# Side-chain chemistry of a minibinder against a Methanoregula glyoxalase-family protein

The site on this Methanoregula glyoxalase/bleomycin resistance protein/dioxygenase posed a mixed chemical problem. Methionines and aromatic rings on its strands lay among charged groups and exposed loop backbone, so a binder had to cover nonpolar surface without stranding polar atoms.

Target sequence: MPNLTHFMIPADDVDRAKRFYAALLNWKIDPVVPSRDPGGIAAMQYHEITTGPVEPGALNTGGLYKRHQKEPILSFVRVEDIEGVVSKVEMLGGKIMMPVSEIPGVGLTAMILDTEGNLIGIWTPIE

Starting binder, an 88-residue helical design: MSIEELRIMIETLFRMILFHGSVGYNFERRVKRLRKALKKGGDRRRLEREIRRLERLIDRIEEQMERLRRRLAEVEEELEEAEAEASN

This is the structural model for those sequences.
Amino acid sequence: MPNLTHFMIPADDVDRAKRFYAALLNWKIDPVVPSRDPGGIAAMQYHEITTGPVEPGALNTGGLYKRHQKEPILSFVRVEDIEGVVSKVEMLGGKIMMPVSEIPGVGLTAMILDTEGNLIGIWTPIE
Amino acid sequence: MSIEELRIMIETLFRMILFHGSVGYNFERRVKRLRKALKKGGDRRRLEREIRRLERLIDRIEEQMERLRRRLAEVEEELEEAEAEASN
């Protein structure tokens, strides 16, 4: 049974959001500062969120970043058979926004819309 | 694509760029840790192999981020054109 395993929170003021979640939930939120930054991650103010200790069924990692448009929180669902899951999306009334592709060293990912227009991330790890 | 679909595609691409960047940064930190272990006299052959593997992964991620950035620019231009047409 697939679980939620990752999330991304957009913020209009990243420092304000960082202080809020750290104070309220004791989340660890650290900036992502790559040596080479061809994607412009630093300009997007991307931060890693570490929530709590790893527990069965718990989400423990996420991202906090500078909001680009009016996008809401994004959730990622970990699946075992990403090709099988994605092949059913349109039949069930959804839409494929980004087809299955590889993230090197991590696994396969896809981006879909559900029947309500919500963007959902789907991924499967490399073993 | 409709204006709404173009906006959603922009957000999709933007977040995939962020995700790739986070992954690349995590691999970069692992390389730094392994290079410190090398200086301390760890298992040289194993550590050098792992560093080379991680560095190749970082290079592939960066290439994908560049492609995603190009696609994002294309979709942003399409949205601008579609918005201009809708206002006429």

All structures and binding effects here were computed, and would need testing by experiment. Each round mutated the working design, the best one so far.

## The helix 1 face and helix 2 flank

Round 1 changed phenylalanine 14 to arginine, leucine 18 to isoleucine and asparagine 26 to valine, and predicted binding paralleled the working design's. Arg14 kept target His68 but lost the ring's contacts with Met44 and Tyr65. Ile18 retained leucine's partners and added target Met8, possibly compensating, while position 26 stayed peripheral.

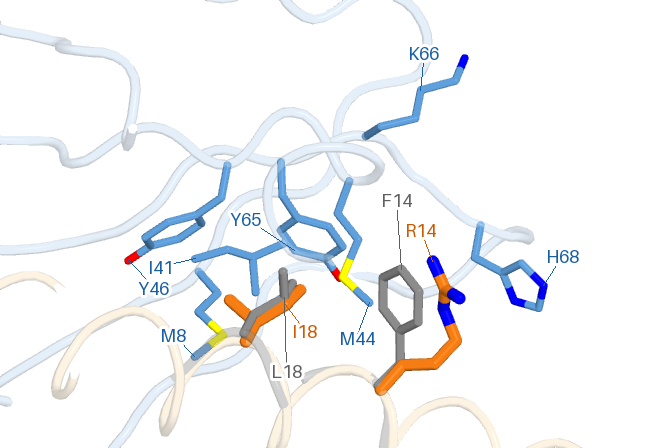
Leucine 18 to isoleucine and phenylalanine 14 to arginine near Met44, Tyr65 and His68, with old side chains gray, new ones orange and target residues blue. In every panel, a dashed line is a polar contact in that particular model; the text counts only contacts that most of the models share.

For arginine 60 to lysine with glutamate 66 to tyrosine, round 2 computed parity. Lys60 gave up a salt bridge to target Glu102, while Tyr66 settled against target Pro38. Either both changes mattered little or they cancelled.

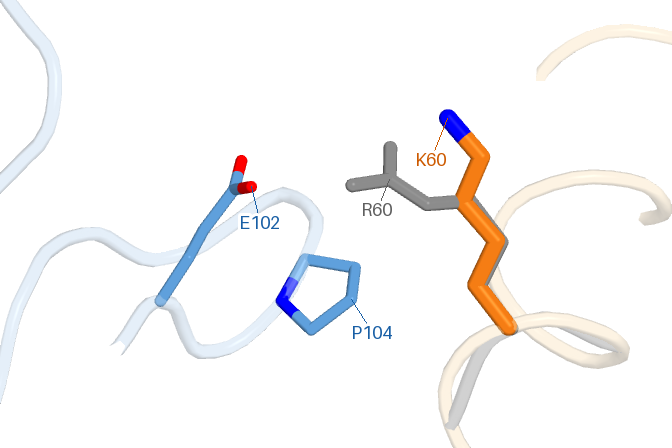
Arginine 60 to lysine beside target Glu102 and Pro104.

Round 3 examined arginine 7 to alanine, serine 22 to aspartate and glutamate 66 to arginine, and predicted binding fell sharply. The variant could not be placed reliably, so its contacts were unknown. Repulsion between Asp22 and nearby target Glu48 was one plausible cause.

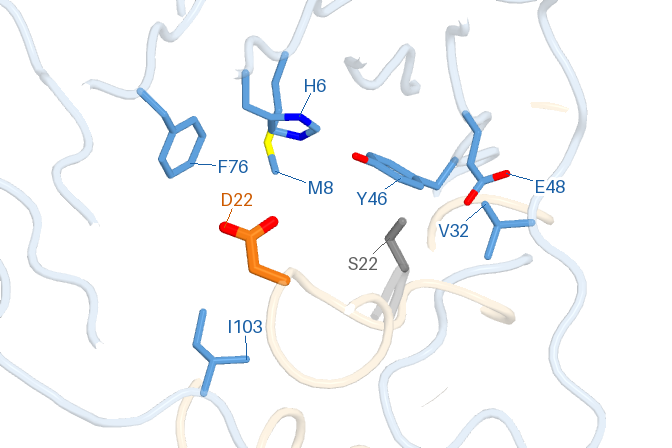
Serine 22 to aspartate, overlaid on the earlier design's pose near target Tyr46 and Glu48.

## Polar groups along helix 1

Introducing serine 22 to glutamine and phenylalanine 27 to glutamine in round 4 raised predicted affinity, and both were carried forward. Serine had simply touched target Tyr46, whereas the longer, neutral Gln22 hydrogen-bonded to both Tyr46 and Glu48. Gln27 left target Gly105 and only grazed Val106. The new bonds were the likelier source of the gain, though neither mutation was tested alone.

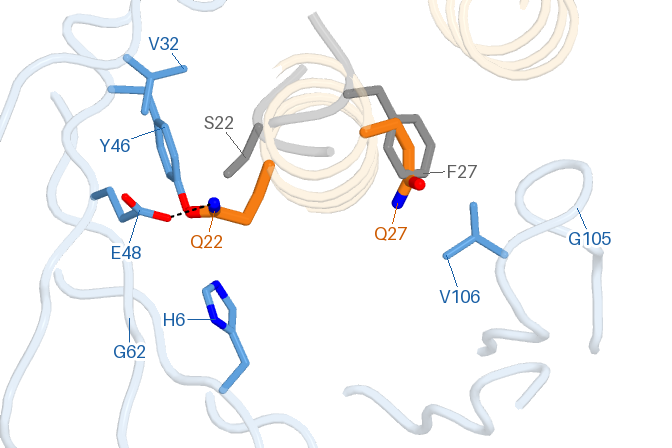
Serine 22 and phenylalanine 27 to glutamine, with target Tyr46, Glu48, Gly105 and Val106.

In round 5, the variant with glutamate 11 to aspartate, methionine 16 to glutamine and tyrosine 25 to phenylalanine outperformed the working design in predicted binding and replaced it. Asp11 gained a hydrogen bond to target Gln69, although it remained near the like-charged Glu71. Gln16 kept methionine's contacts with target Met98 and Met111 while hydrogen-bonding to Thr109. Phe25 covered the same loop as tyrosine. Polar bonds had apparently been added at little cost in packing.

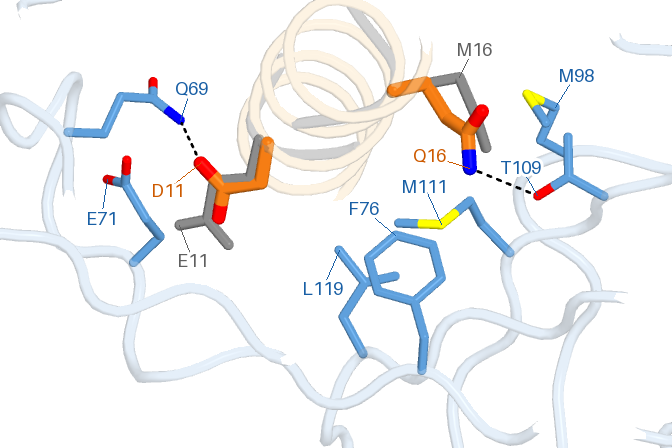
Methionine 16 to glutamine and glutamate 11 to aspartate, with target Thr109, Met111, Gln69 and Glu71.

## The nonpolar center

For leucine 18 to phenylalanine with asparagine 26 to glutamine, round 6 computed a loss. Phe18 met the same target residues as leucine: Met8, Ile41, Met44, Tyr46 and Tyr65. Gln26 formed a hydrogen bond to target Glu48, but the binder's Asp11 lost its bond to Gln69 and Phe14 parted from Tyr65.

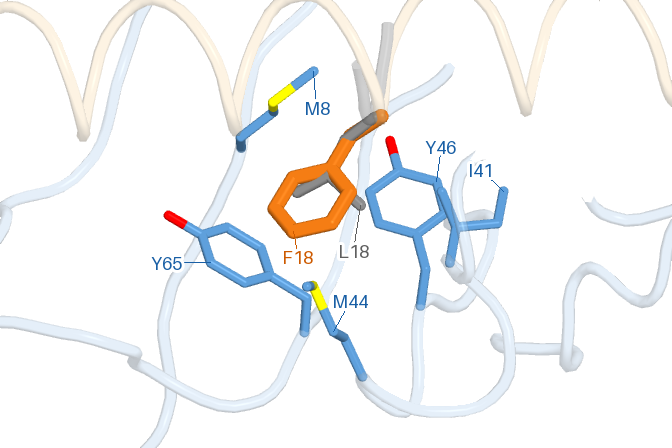
Leucine 18 to phenylalanine among target Met8, Met44 and Tyr65.

Round 7 paired leucine 18 to phenylalanine with leucine 57 to tryptophan, and predicted binding was reduced. Trp57 added target Pro104, the binder's Arg60 paired with Glu102, and Phe18 kept leucine's neighbors. These contacts did not explain the decline.

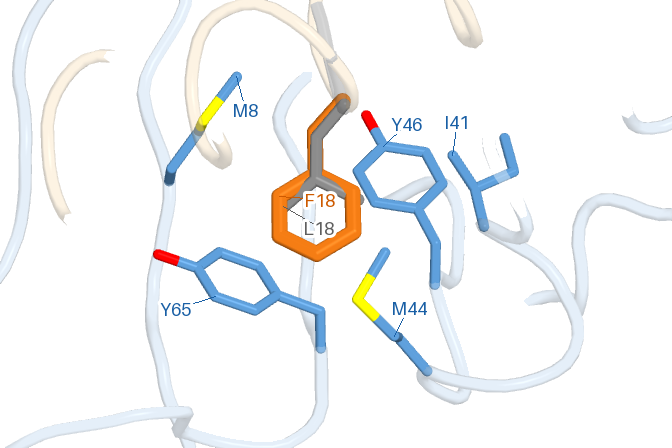
Leucine 18 to phenylalanine beside target Ile41, Tyr46 and Tyr65.

Introducing phenylalanine 19 to leucine with leucine 57 to tryptophan in round 8 maintained predicted affinity. Leu19 traded target His6 and Met8 for Thr109, retaining Phe76, Ile103 and Trp123. Trp57 again reached Pro104, and its apparent tolerance pointed to Phe18 as the previous round's liability.

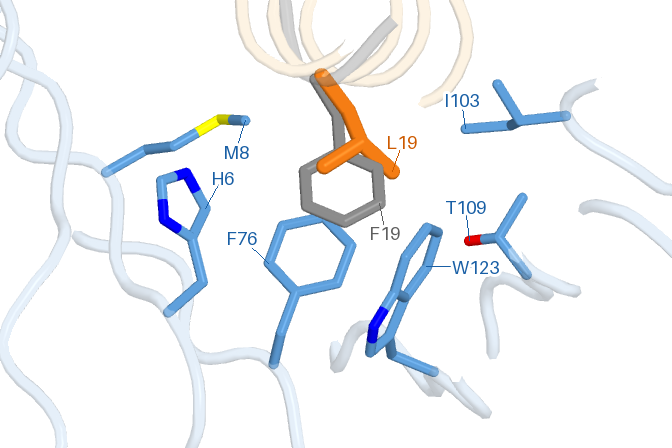
Phenylalanine 19 to leucine among target Phe76, Ile103 and Trp123.

In round 9, leucine 18 to phenylalanine with methionine 65 to isoleucine underperformed the working design in predicted binding. Ile65 moved from target Gly39 to Pro38, and the binder's Phe14 again lost Tyr65. Phe18 had now accompanied declines with three different partners, suggesting that its pocket suited an aliphatic chain better than a rigid ring.

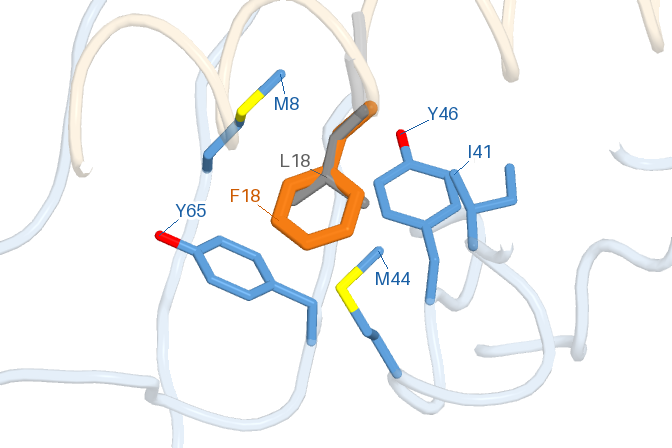
Leucine 18 to phenylalanine near target Met8, Ile41 and Met44.

## The loop from Val32 to Gly39

For glutamate 62 to leucine with arginine 69 to isoleucine, round 10 computed parity. The binder lost a salt bridge to target Arg36 and a hydrogen bond to the Gly39 backbone, but both new side chains still touched this loop. Such peripheral bonds may contribute little because water competes for them.

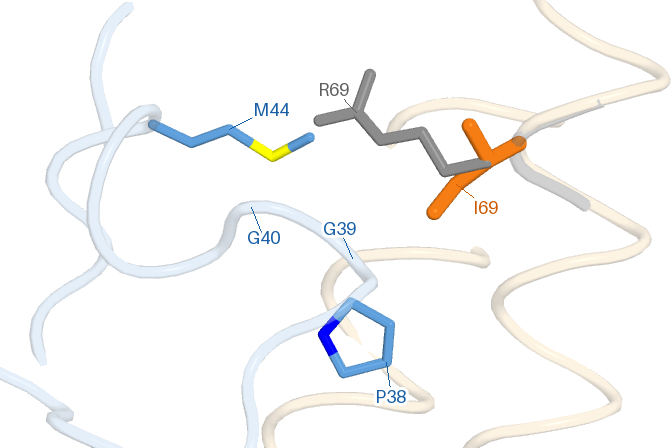
Arginine 69 to isoleucine beside target Pro38 and Gly39.

Round 11 examined glutamate 28 to glutamine and isoleucine 61 to leucine, and predicted binding weakened. Gln28 added hydrogen bonds to target Ser35 and Arg36 but left Pro34, while Leu61 slid from target Ile103 to Pro104. Altered packing, or removal of a negative charge near Arg36, may have outweighed the extra bonds.

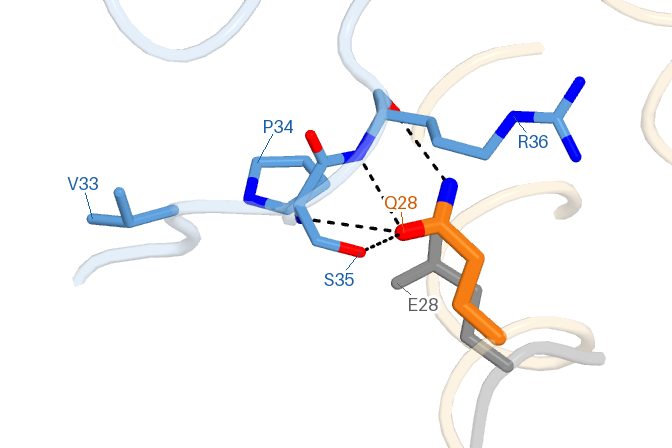
Glutamate 28 to glutamine along target Pro34, Ser35 and Arg36.

## The helix 1 groove and its rims

Introducing arginine 15 to valine, phenylalanine 25 to valine and arginine 69 to threonine in round 12 lowered predicted affinity. Val15 kept target Met8 and Leu74 but lost Glu71 and the hydrogen bond to the Pro72 backbone. Val25 retained its loop partners, while Thr69 lost the bond to Gly39. That bond had seemed dispensable in round 10, making position 15 a stronger suspect.

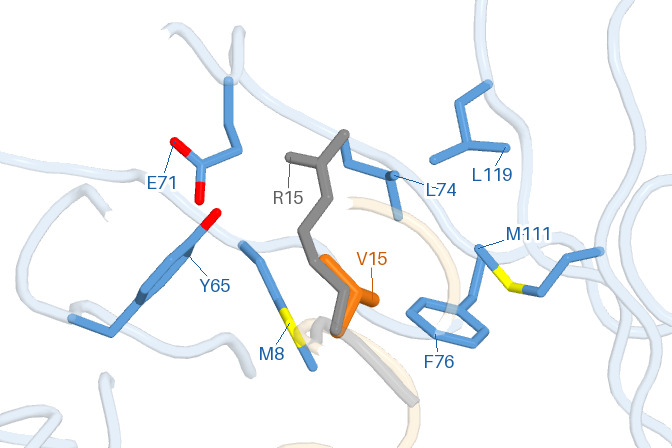
Arginine 15 to valine near target Met8, Glu71 and Leu74.

In round 13, aspartate 11 to leucine, glutamine 22 to arginine and valine 23 to alanine underperformed the working design in predicted binding. Arg22 formed a salt bridge with target Glu48 and a hydrogen bond to His6, but lost the bond to Tyr46. Leu11 could not hydrogen-bond to target Gln69, and Ala23 fell short of Ile103. Charge pairing evidently did not offset the combined losses.

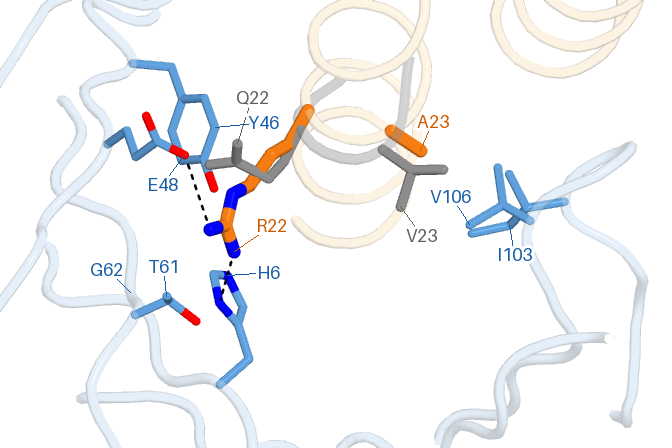
Glutamine 22 to arginine and valine 23 to alanine, with target Tyr46, Glu48 and Ile103.

For phenylalanine 25 to tyrosine with glutamate 62 to phenylalanine, round 14 computed parity. Tyr25 kept target Val32 and Val33 but not Pro34, and Phe62 lay against Arg36 without the salt bridge. This suggested that position 25 had contributed little to round 5's gain.

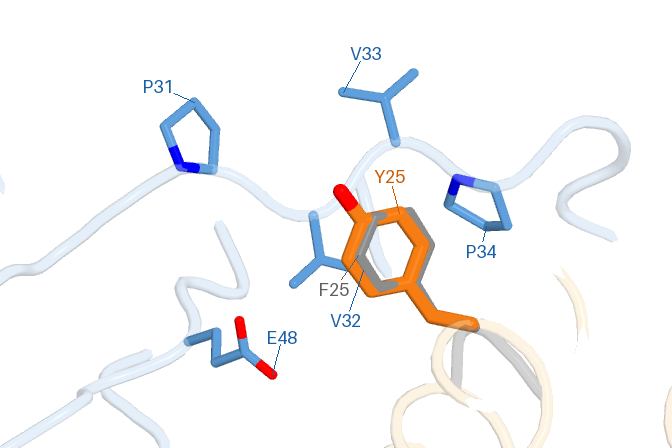
Phenylalanine 25 to tyrosine beside target Val32, Val33 and Pro34.

Round 15 examined isoleucine 10 to asparagine, phenylalanine 14 to isoleucine and methionine 65 to histidine, and predicted binding declined. Ile14 lost target Met44 and Tyr65, although Arg14 had done so in round 1 without a net penalty. His65 added target Pro38. Asn10 stayed against target Gln69, but Asp11's bond to it disappeared, a possible contributor.

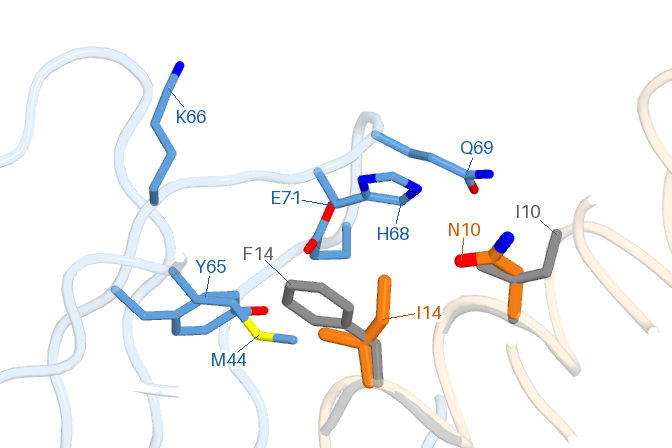
Phenylalanine 14 to isoleucine and isoleucine 10 to asparagine, with target Met44, Tyr65 and Gln69.

Introducing isoleucine 10 to threonine and valine 23 to phenylalanine in round 16 lowered predicted affinity. Thr10 hydrogen-bonded to target Gln69 in place of Asp11. Phe23 extended beyond target Ile103 and Val106 to Trp123, while the binder's Gln64 lost its bond to the Glu102 backbone, perhaps because the ring displaced that loop.

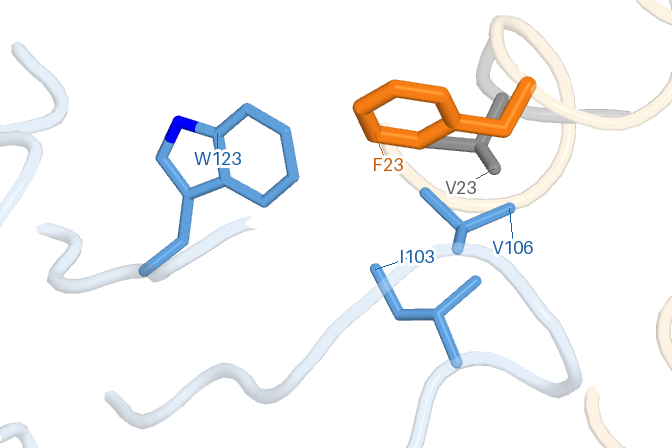
Valine 23 to phenylalanine among target Ile103, Val106 and Trp123.

In round 17, arginine 15 to phenylalanine with glutamine 16 to methionine underperformed the working design in predicted binding. Phe15 added target Tyr65, Met111 and Leu119, but the hydrogen bonds from position 15 to Pro72 and from position 16 to Thr109 vanished. Broader nonpolar contact apparently could not replace them.

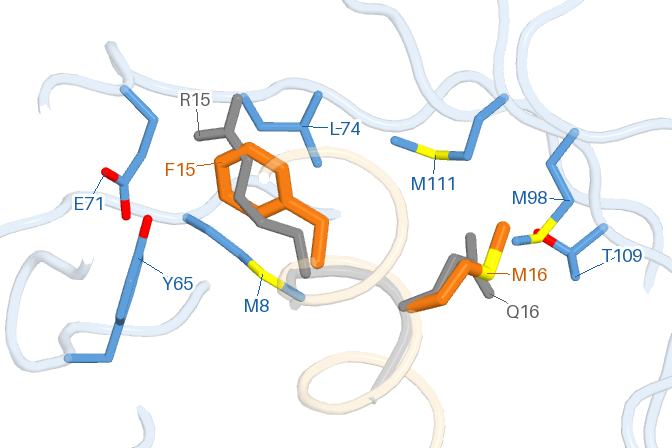
Arginine 15 to phenylalanine and glutamine 16 to methionine, with target Tyr65, Thr109 and Met111.

For methionine 9 to lysine with histidine 20 to serine, round 18 computed a loss. Lys9 exchanged packing against target Met97 for a hydrogen bond to its backbone. The small Ser20 nearly lost touch with target Ile103, and Gln16's bond to Thr109 broke, suggesting that its neighbors had helped position it.

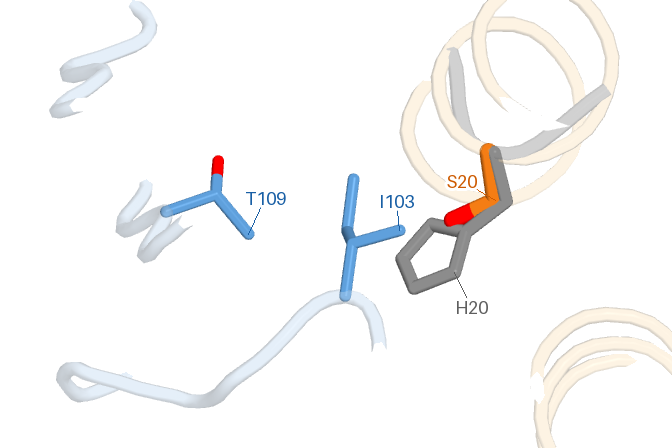
Histidine 20 to serine near target Ile103 and Thr109.

## The complete interface

The round 5 design was the best overall, with a confidently modelled interface and far better predicted binding than the start. It carried Asp11, Gln16, Gln22, Phe25 and Gln27.

Final sequence: MSIEELRIMIDTLFRQILFHGQVGFNQERRVKRLRKALKKGGDRRRLEREIRRLERLIDRIEEQMERLRRRLAEVEEELEEAEAEASN

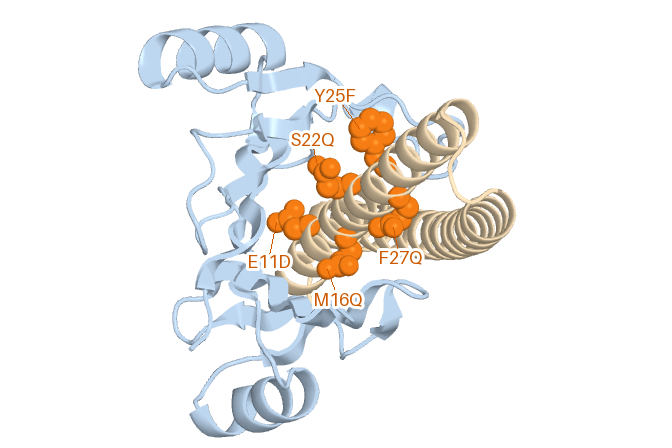
The final complex, with the target pale blue, the binder pale orange and side chains that differ from the start as orange spheres.

Although mutations were always tested in groups, the predictions favored a snug helix 1 with well-placed polar groups. The binder's Asp11, Arg15, Gln16 and Gln22 supplied hydrogen bonds to target Gln69, the Pro72 backbone, Thr109, and Tyr46 with Glu48, respectively. Between them, the models favored leucine or isoleucine at binder position 18, phenylalanine or leucine at 19, and valine at 23, with Met9 and His20 covering target Met97 and Ile103. Binder positions 57, 60, 62 and 69 on helix 2 appeared more permissive.

The predictions argued against a ring at binder position 18, a nonpolar residue at 15, either charge at 22, and shrinking or greatly enlarging Val23. They favored new polar bonds that preserved the surrounding packing over extra contacts that disrupted existing bonds.